Student: The target is the PH domain of human A-kinase anchor protein 13.

Target sequence: KLVRDGSVFLKNAAGRLKEVQAVLLTDILVFLQEKDQKYIFASLDQKSTVISLKKLIVREVAHEEKGLFLISMGMTDPEMVEVHASSKEERNSWIQIIQDTIN

Starting minibinder sequence: SLSFLKYIRKMLKKVKKYTDDKELAQKLIDEIDEIIEKYKNEGELSEKDEEKLDEIEDKLLDLMIDVFDGEKGEELEKALRELVANQ

Backbone model:
């Protein structure tokens, strides 16, 4: 069931930001990118970014007011993902709704 | 996989450095070491071992949340970033 969607940025290991569409469902968080006029799963460091909410930590990035990070257990894809919103307020809103969806 | 199990062990070791509950952290490290040894010897995990791994993961999450909520949260964040970057 769709909870929320919106544009955010994924930060790769080199520190570069990639604009993606975040799609929060009741049990997973998915990041999509546009390719050839279709949405496909976004790639981060050559891995797809589909994140289960079942063993997920979401927290503020220290000293980066627009950043949040996700630590996922039990997944084979990236185990720590950094996401940037357009503002501190939007970052806070994402953290709250993700945490509420986990609970 | 063996690499996943070793990654969980590395996270536990990082958390042990910052958590107040070092006895639980060490117990979890001992338990993951037993699972790693079984996996090396047998090439797979039993259903019982997988259930134990699931419990270890849950307790690791609880320890991490406690550290993040405390004064050492920023240090743990930095340590985990370095761990991920080196994997």
């Amino acid at each position: 069931k769709l909870v929320r969607d919106g544009s955010v940025f994924l930060k790769n290991a080199a520190g570069r930001l990639k604009e993606v569409q975040a799609v929060l469902l009741t049990d997973i968080l998915v990041f999509l990118q546009e390719k050839d006029q279709k949405y496909i799963f976004a790639s981060l460091d050559q891995k797809s970014t589909v994140i289960s909410l079942k063993k997920l930590i979401v927290r503020e990035v220290a000293h980066e007011e627009k950043g949040l990070f996700l630590i996922s257990m039990g997944m084979t894809d990236p185990e720590m993902v950094e996401v940037h919103a357009s503002s501190k307020e939007e970052r806070n809103s994402w953290i709250q709704i993700i945490q509420d969806t986990i609970n | 996989s063996l690499s996943f199990l070793k990654y969980i062990r590395k996270m536990l070791k990082k958390v042990k450095k910052y958590t107040d509950d070092k006895e639980l952290a060490q117990k979890l490290i001992d338990e993951i070491d037993e699972i790693i040894e079984k996996y090396k010897n047998e090439g797979e995990l039993s259903e019982k071992d997988e259930e134990k791994l699931d419990e270890i993961e849950d307790k690791l999450l609880d320890l991490m949340i406690d550290v993040f909520d405390g004064e050492k949260g920023e240090e743990l964040e930095k340590a985990l970033r370095e761990l991920v970057a080196n994997q």

Tutor: All structures and binding outcomes here are computed predictions, with no experiment behind them.

Student: Where does the binder mutation E77G belong: stronger binder, weaker binder, or no change?

Tutor: Weaker binder, by prediction. In the binder's fourth helix, E77 hydrogen-bonds to the backbone of target A62 and rests against target F69. Glycine has no side chain for either job, which may be why the mutant cannot be placed reliably on the target. The starting design remains the template, meaning the best design so far, on which each mutant is built.

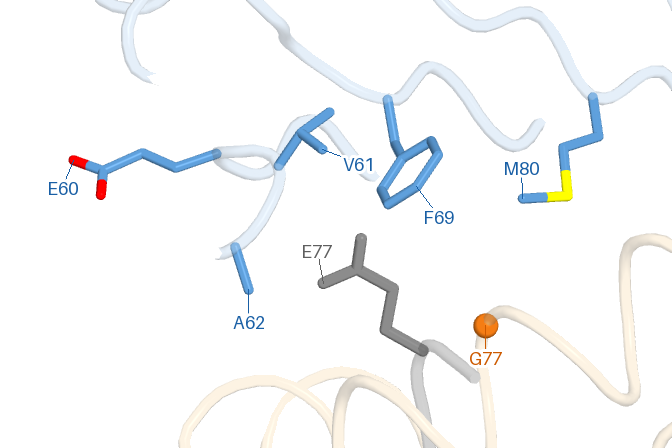
E77G near target A62 and F69, with the old side chain in gray, the new residue in orange and target residues in blue. In every panel, a dashed line is a polar contact in that particular model; the text counts only contacts that most of the models share.

Student: Would the F4Y mutant bind better or worse than the template?

Tutor: Far better, the prediction says. F4, in the binder's first helix, lies against G74 in a target loop. Tyrosine keeps that contact, hydrogen-bonds to the G74 backbone and also reaches target M75, although binder M11 loses touch with target M73. Fuller engagement of the loop probably explains the gain. F4Y joins the template.

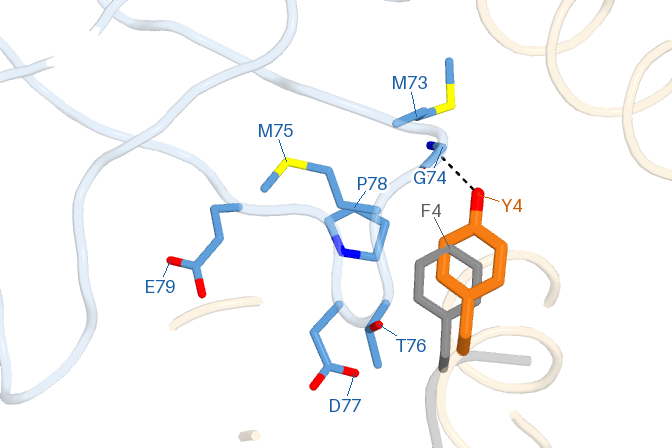
F4Y beside target M73, G74 and M75.

Student: Will the target be bound less tightly after F68V?

Tutor: Yes, far less tightly in the model. From the binder's third helix, F68 touches four residues on the target's strands: I57, R59, F69 and I71. Valine is also hydrophobic but is probably too short to span that patch, and the mutant has no dependable binding arrangement. F68 stays.

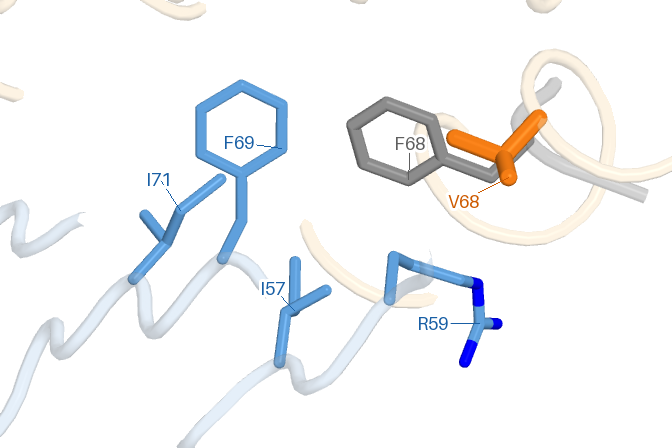
F68V among target I57, R59, F69 and I71.

Student: I'm curious whether Y4Q leaves the target bound more firmly.

Tutor: No, it is predicted to be bound less firmly. Tyrosine's hydrogen bond to target G74 and its packing against G74 and M75 give way to glancing contact with target M73 and G74. Glutamine can form hydrogen bonds, but that seems of little use when it does not settle against the loop. The template keeps Y4.

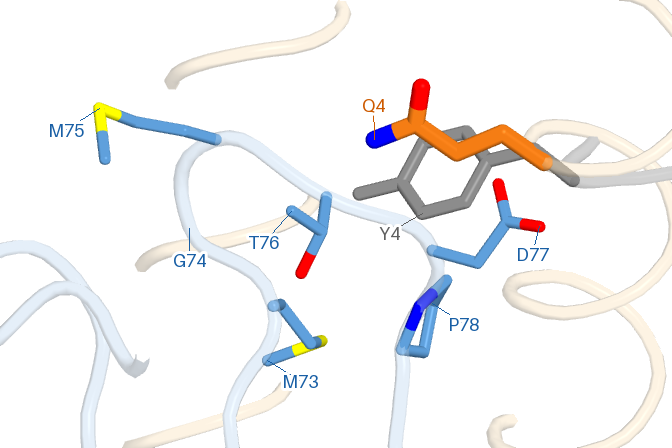
Y4Q alongside the target loop from M73 to P78.

Student: Does R81A make the association less stable?

Tutor: Yes, the computed association is much less stable. R81, in the binder's fourth helix, forms a salt bridge with target E82. Alanine has neither the charge nor the reach for that, and no convincing bound position emerges. The lost pairing is a likely cause, though this mutation does not separate charge from size. R81 is retained.

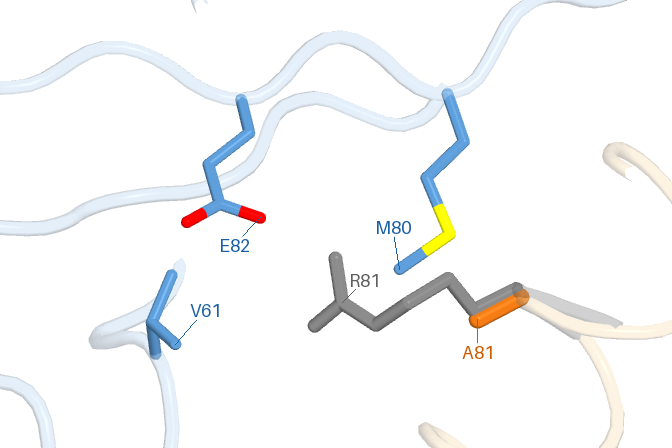
R81A, laid onto the template's pose, near target V61, M80 and E82.

Student: What is the verdict on Y7F: tighter, looser, or the same?

Tutor: About the same predicted binding. Y7, in the binder's first helix, contacts target E79 in the starting design but has no consistent partner in the current template. Phenylalanine picks up target P78, while binder Y4 loses its contact with target M75. The two changes may offset each other, and the mutation is not carried forward.

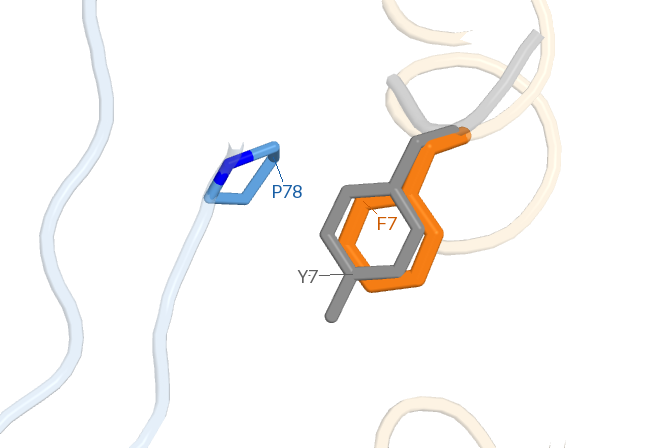
Y7F next to target P78.

Student: Is E77F a stronger binder, a weaker one, or no different?

Tutor: A much weaker one, as modelled. In this template, binder E77 lies against target V61, A62 and F69 and hydrogen-bonds to the A62 backbone. Phenylalanine touches target V61, F69 and M80, but its ring cannot make that bond. Hydrophobic contact apparently does not replace the polar anchor, so E77 stays.

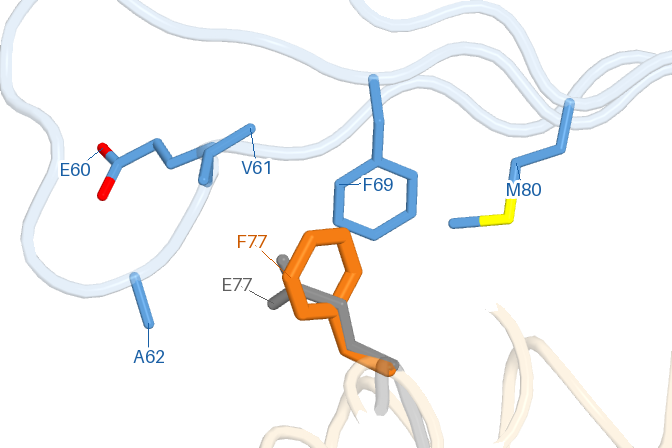
E77F with target V61, A62, F69 and M80.

Student: Would E77D bind better or worse than the template?

Tutor: Far worse, according to the prediction. Aspartate keeps the negative charge but is one carbon shorter, and the mutant's placement on the target is uncertain. Charge alone is therefore unlikely to be enough. Glutamate's length probably lets it reach the backbone of target A62 while lying along V61 and F69. The template is unchanged.

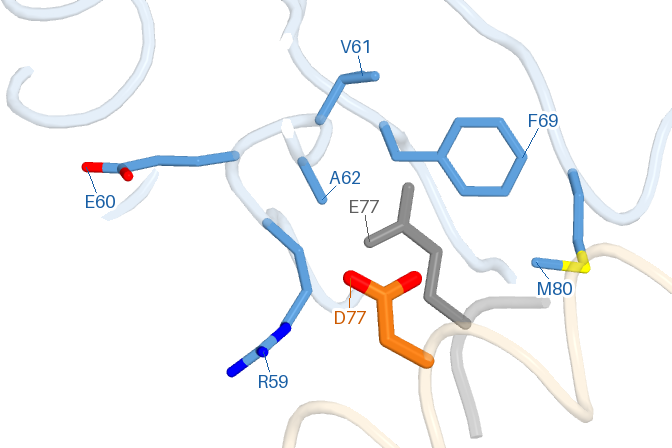
E77D near target R59, V61, A62 and F69.

Student: Will L61A loosen the hold on the target?

Tutor: Yes, the expected hold is far looser. L61, in the binder's third helix, nestles against target K55, I57 and M73, whereas alanine only grazes I57 and M73. Trimming the side chain probably leaves a gap in the hydrophobic packing between the two proteins. L61 is kept.

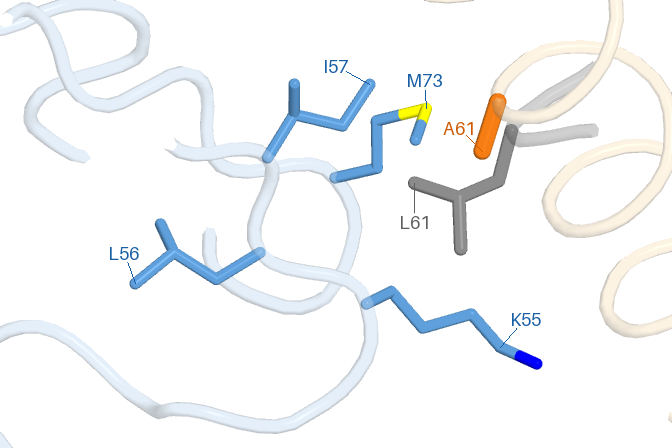
L61A facing target K55, L56, I57 and M73.

Student: Does Y7M leave the target bound more firmly than the template does?

Tutor: Yes, more firmly in the model. Where tyrosine has no stable contact, methionine meets target P78. Binder M11 also gains P78, and binder Y4 exchanges target M75 for D77. Phenylalanine reaches P78 too without any benefit, so that contact alone is not the explanation. Flexible methionine may let its neighbours fit the loop better. Y7M enters the template.

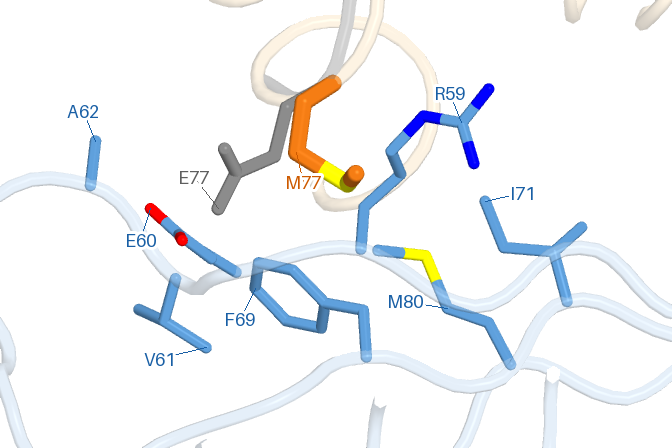
Student: Does E77M make the association less stable?

Tutor: Yes, much less stable by prediction, in a comparison that comes before Y7M and uses the template carrying only F4Y. Methionine has roughly glutamate's reach but no carboxylate to accept a hydrogen bond from the backbone of target A62, and the mutant finds no reliable placement. Taken with aspartate, this suggests that the position needs both the length and the polar tip. E77 stays, and the template goes forward with F4Y and Y7M.

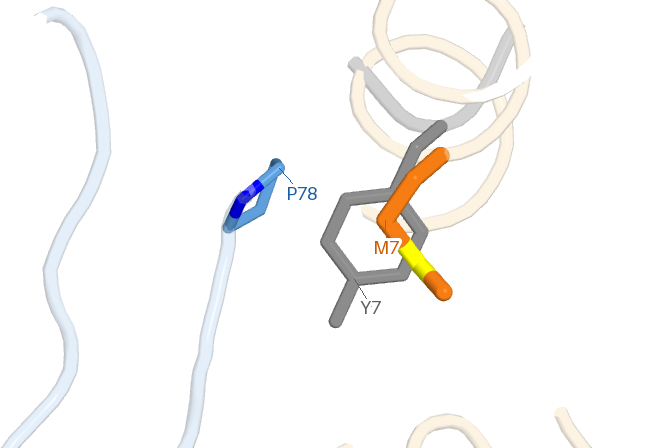
The first of these two close-ups shows E77M near target V61, A62 and F69, and the second shows Y7M beside target P78.

Student: Give a verdict on V84F: tighter, looser, or the same?

Tutor: Much tighter, by prediction. V84, in the binder's fourth helix, touches only target M80. Phenylalanine keeps that contact and extends to target P78 and E79. The larger ring probably covers surface that valine cannot reach, where the target's loop runs into a strand. V84F is added to the template.

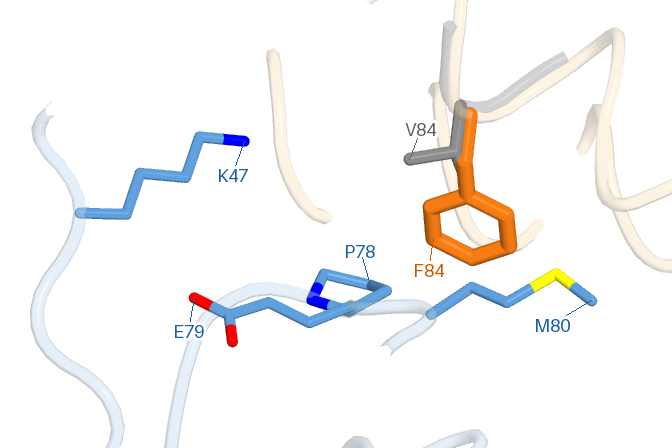
V84F beside target P78, E79 and M80.

Student: How does Y4K sort: stronger binder, weaker binder, or no change?

Tutor: No real change is predicted. In this template, Y4 hydrogen-bonds to the backbone of target G74 and lies against target T76, D77 and P78. Lysine keeps only D77 and P78, while binder S3 gains a hydrogen bond to D77. That bond, perhaps helped by a positive charge near the aspartate, may compensate. The G74 bond thus looks dispensable here, but the template keeps Y4.

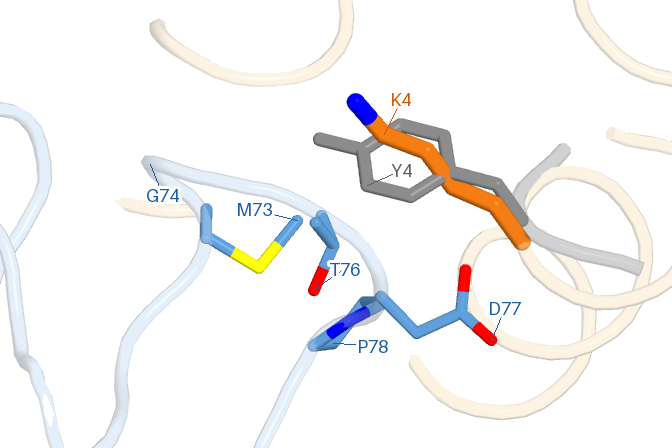
Y4K with target G74, T76, D77 and P78.

Student: Would the L60P mutant bind better or worse?

Tutor: Worse than the template, as computed. L60, in the binder's third helix, rests on target M73, which proline scarcely reaches. Binder D54 also loses its salt bridge and backbone hydrogen bond with target K55. Binder Y4 shifts its hydrogen bond from the backbone of target G74 to that of M73, and binder S1 and S3 gain bonds to target D77. Proline tends to distort helices, which could explain such widespread changes. L60 stays.

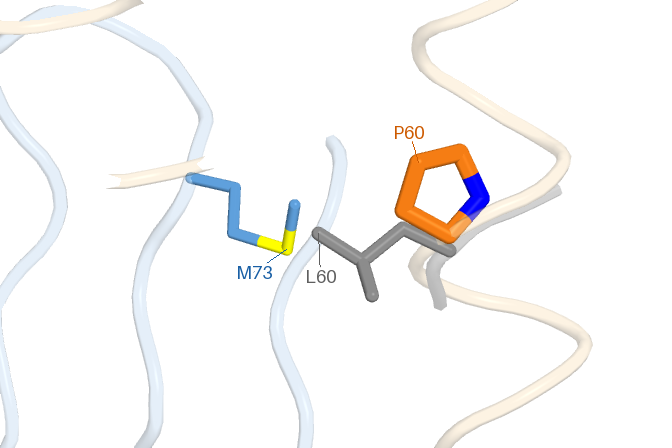
L60P opposite target M73.

Student: I wonder whether Y4H gives a firmer hold than the template.

Tutor: No, the predicted hold is about as firm. Histidine hydrogen-bonds to the backbone of target T76 in place of G74 and still touches target D77 and P78. Binder S1 and S3 gain hydrogen bonds to D77 and binder I8 meets P78, while binder E57 loses target M73. The loop seems to accept several comparable arrangements. Y4 remains.

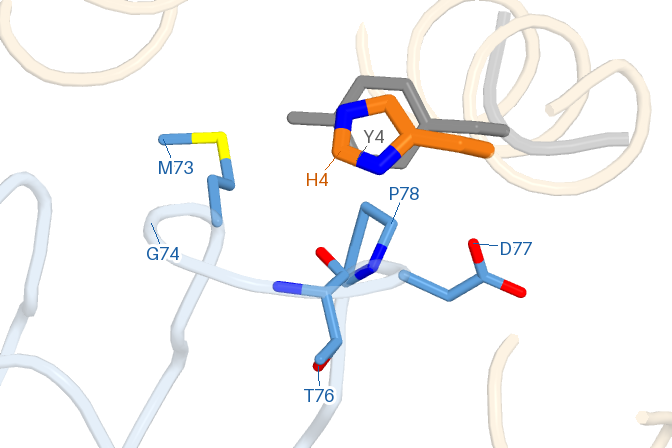
Y4H near target G74, T76, D77 and P78.

Student: Does D69Y destabilize the association?

Tutor: Yes, the modelled association is less stable. D69, in the binder's third helix, forms a salt bridge with target R59. Tyrosine is uncharged and only brushes that arginine, and binder L61 also loses its contact with target M73. Added bulk appears to be a poor substitute for the matching charge, so D69 is kept.

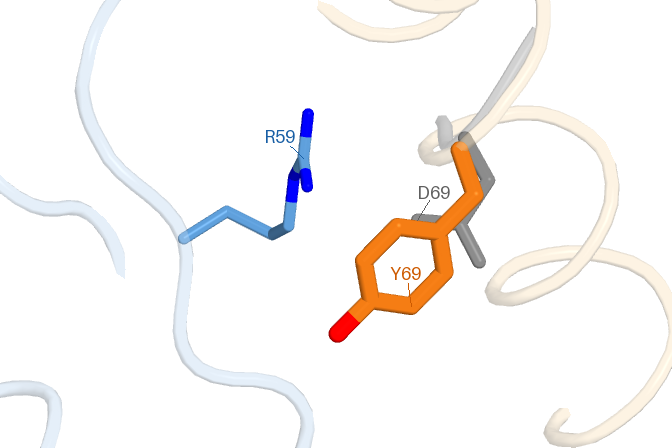
D69Y next to target R59.

Student: Which design is best overall?

Tutor: The one carrying F4Y, Y7M and V84F. It is predicted to bind far better than the start, and its interface is modelled with confidence.

Final sequence: SLSYLKMIRKMLKKVKKYTDDKELAQKLIDEIDEIIEKYKNEGELSEKDEEKLDEIEDKLLDLMIDVFDGEKGEELEKALRELFANQ

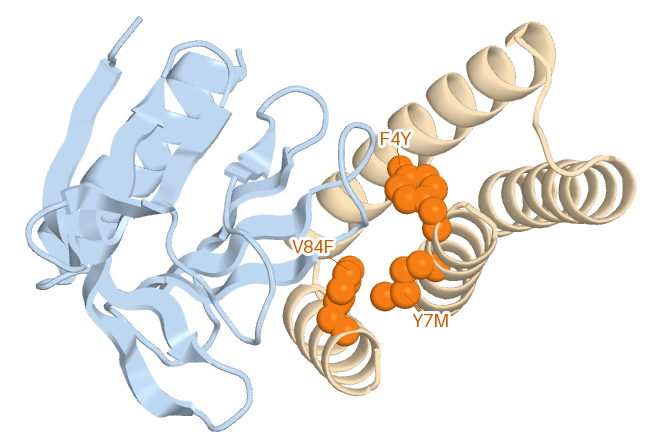
The whole final complex, with the target in pale blue, the binder in pale orange and the side chains changed by F4Y, Y7M and V84F as orange spheres.

Student: What does this target want from a binder?

Tutor: The predictions favor a well-filled hydrophobic centre, with binder L60, L61 and F68 covering the patch formed by target I57, F69, I71 and M73. Around it they favor specific polar partners: binder D69 for target R59, binder R81 for target E82, and a glutamate at binder position 77 for the backbone of target A62.

Along the target stretch from G74 to M80, they favor methionine at binder position 7 and phenylalanine at 84. Binder position 4 needs a side chain that engages the loop well. Tyrosine outperforms phenylalanine and glutamine, while lysine and histidine match it in the final template.

The predictions argue against shrinking the central hydrophobic residues, removing the salt bridges of binder D69 or R81, putting proline at position 60 in the third helix, or replacing binder E77, even with aspartate.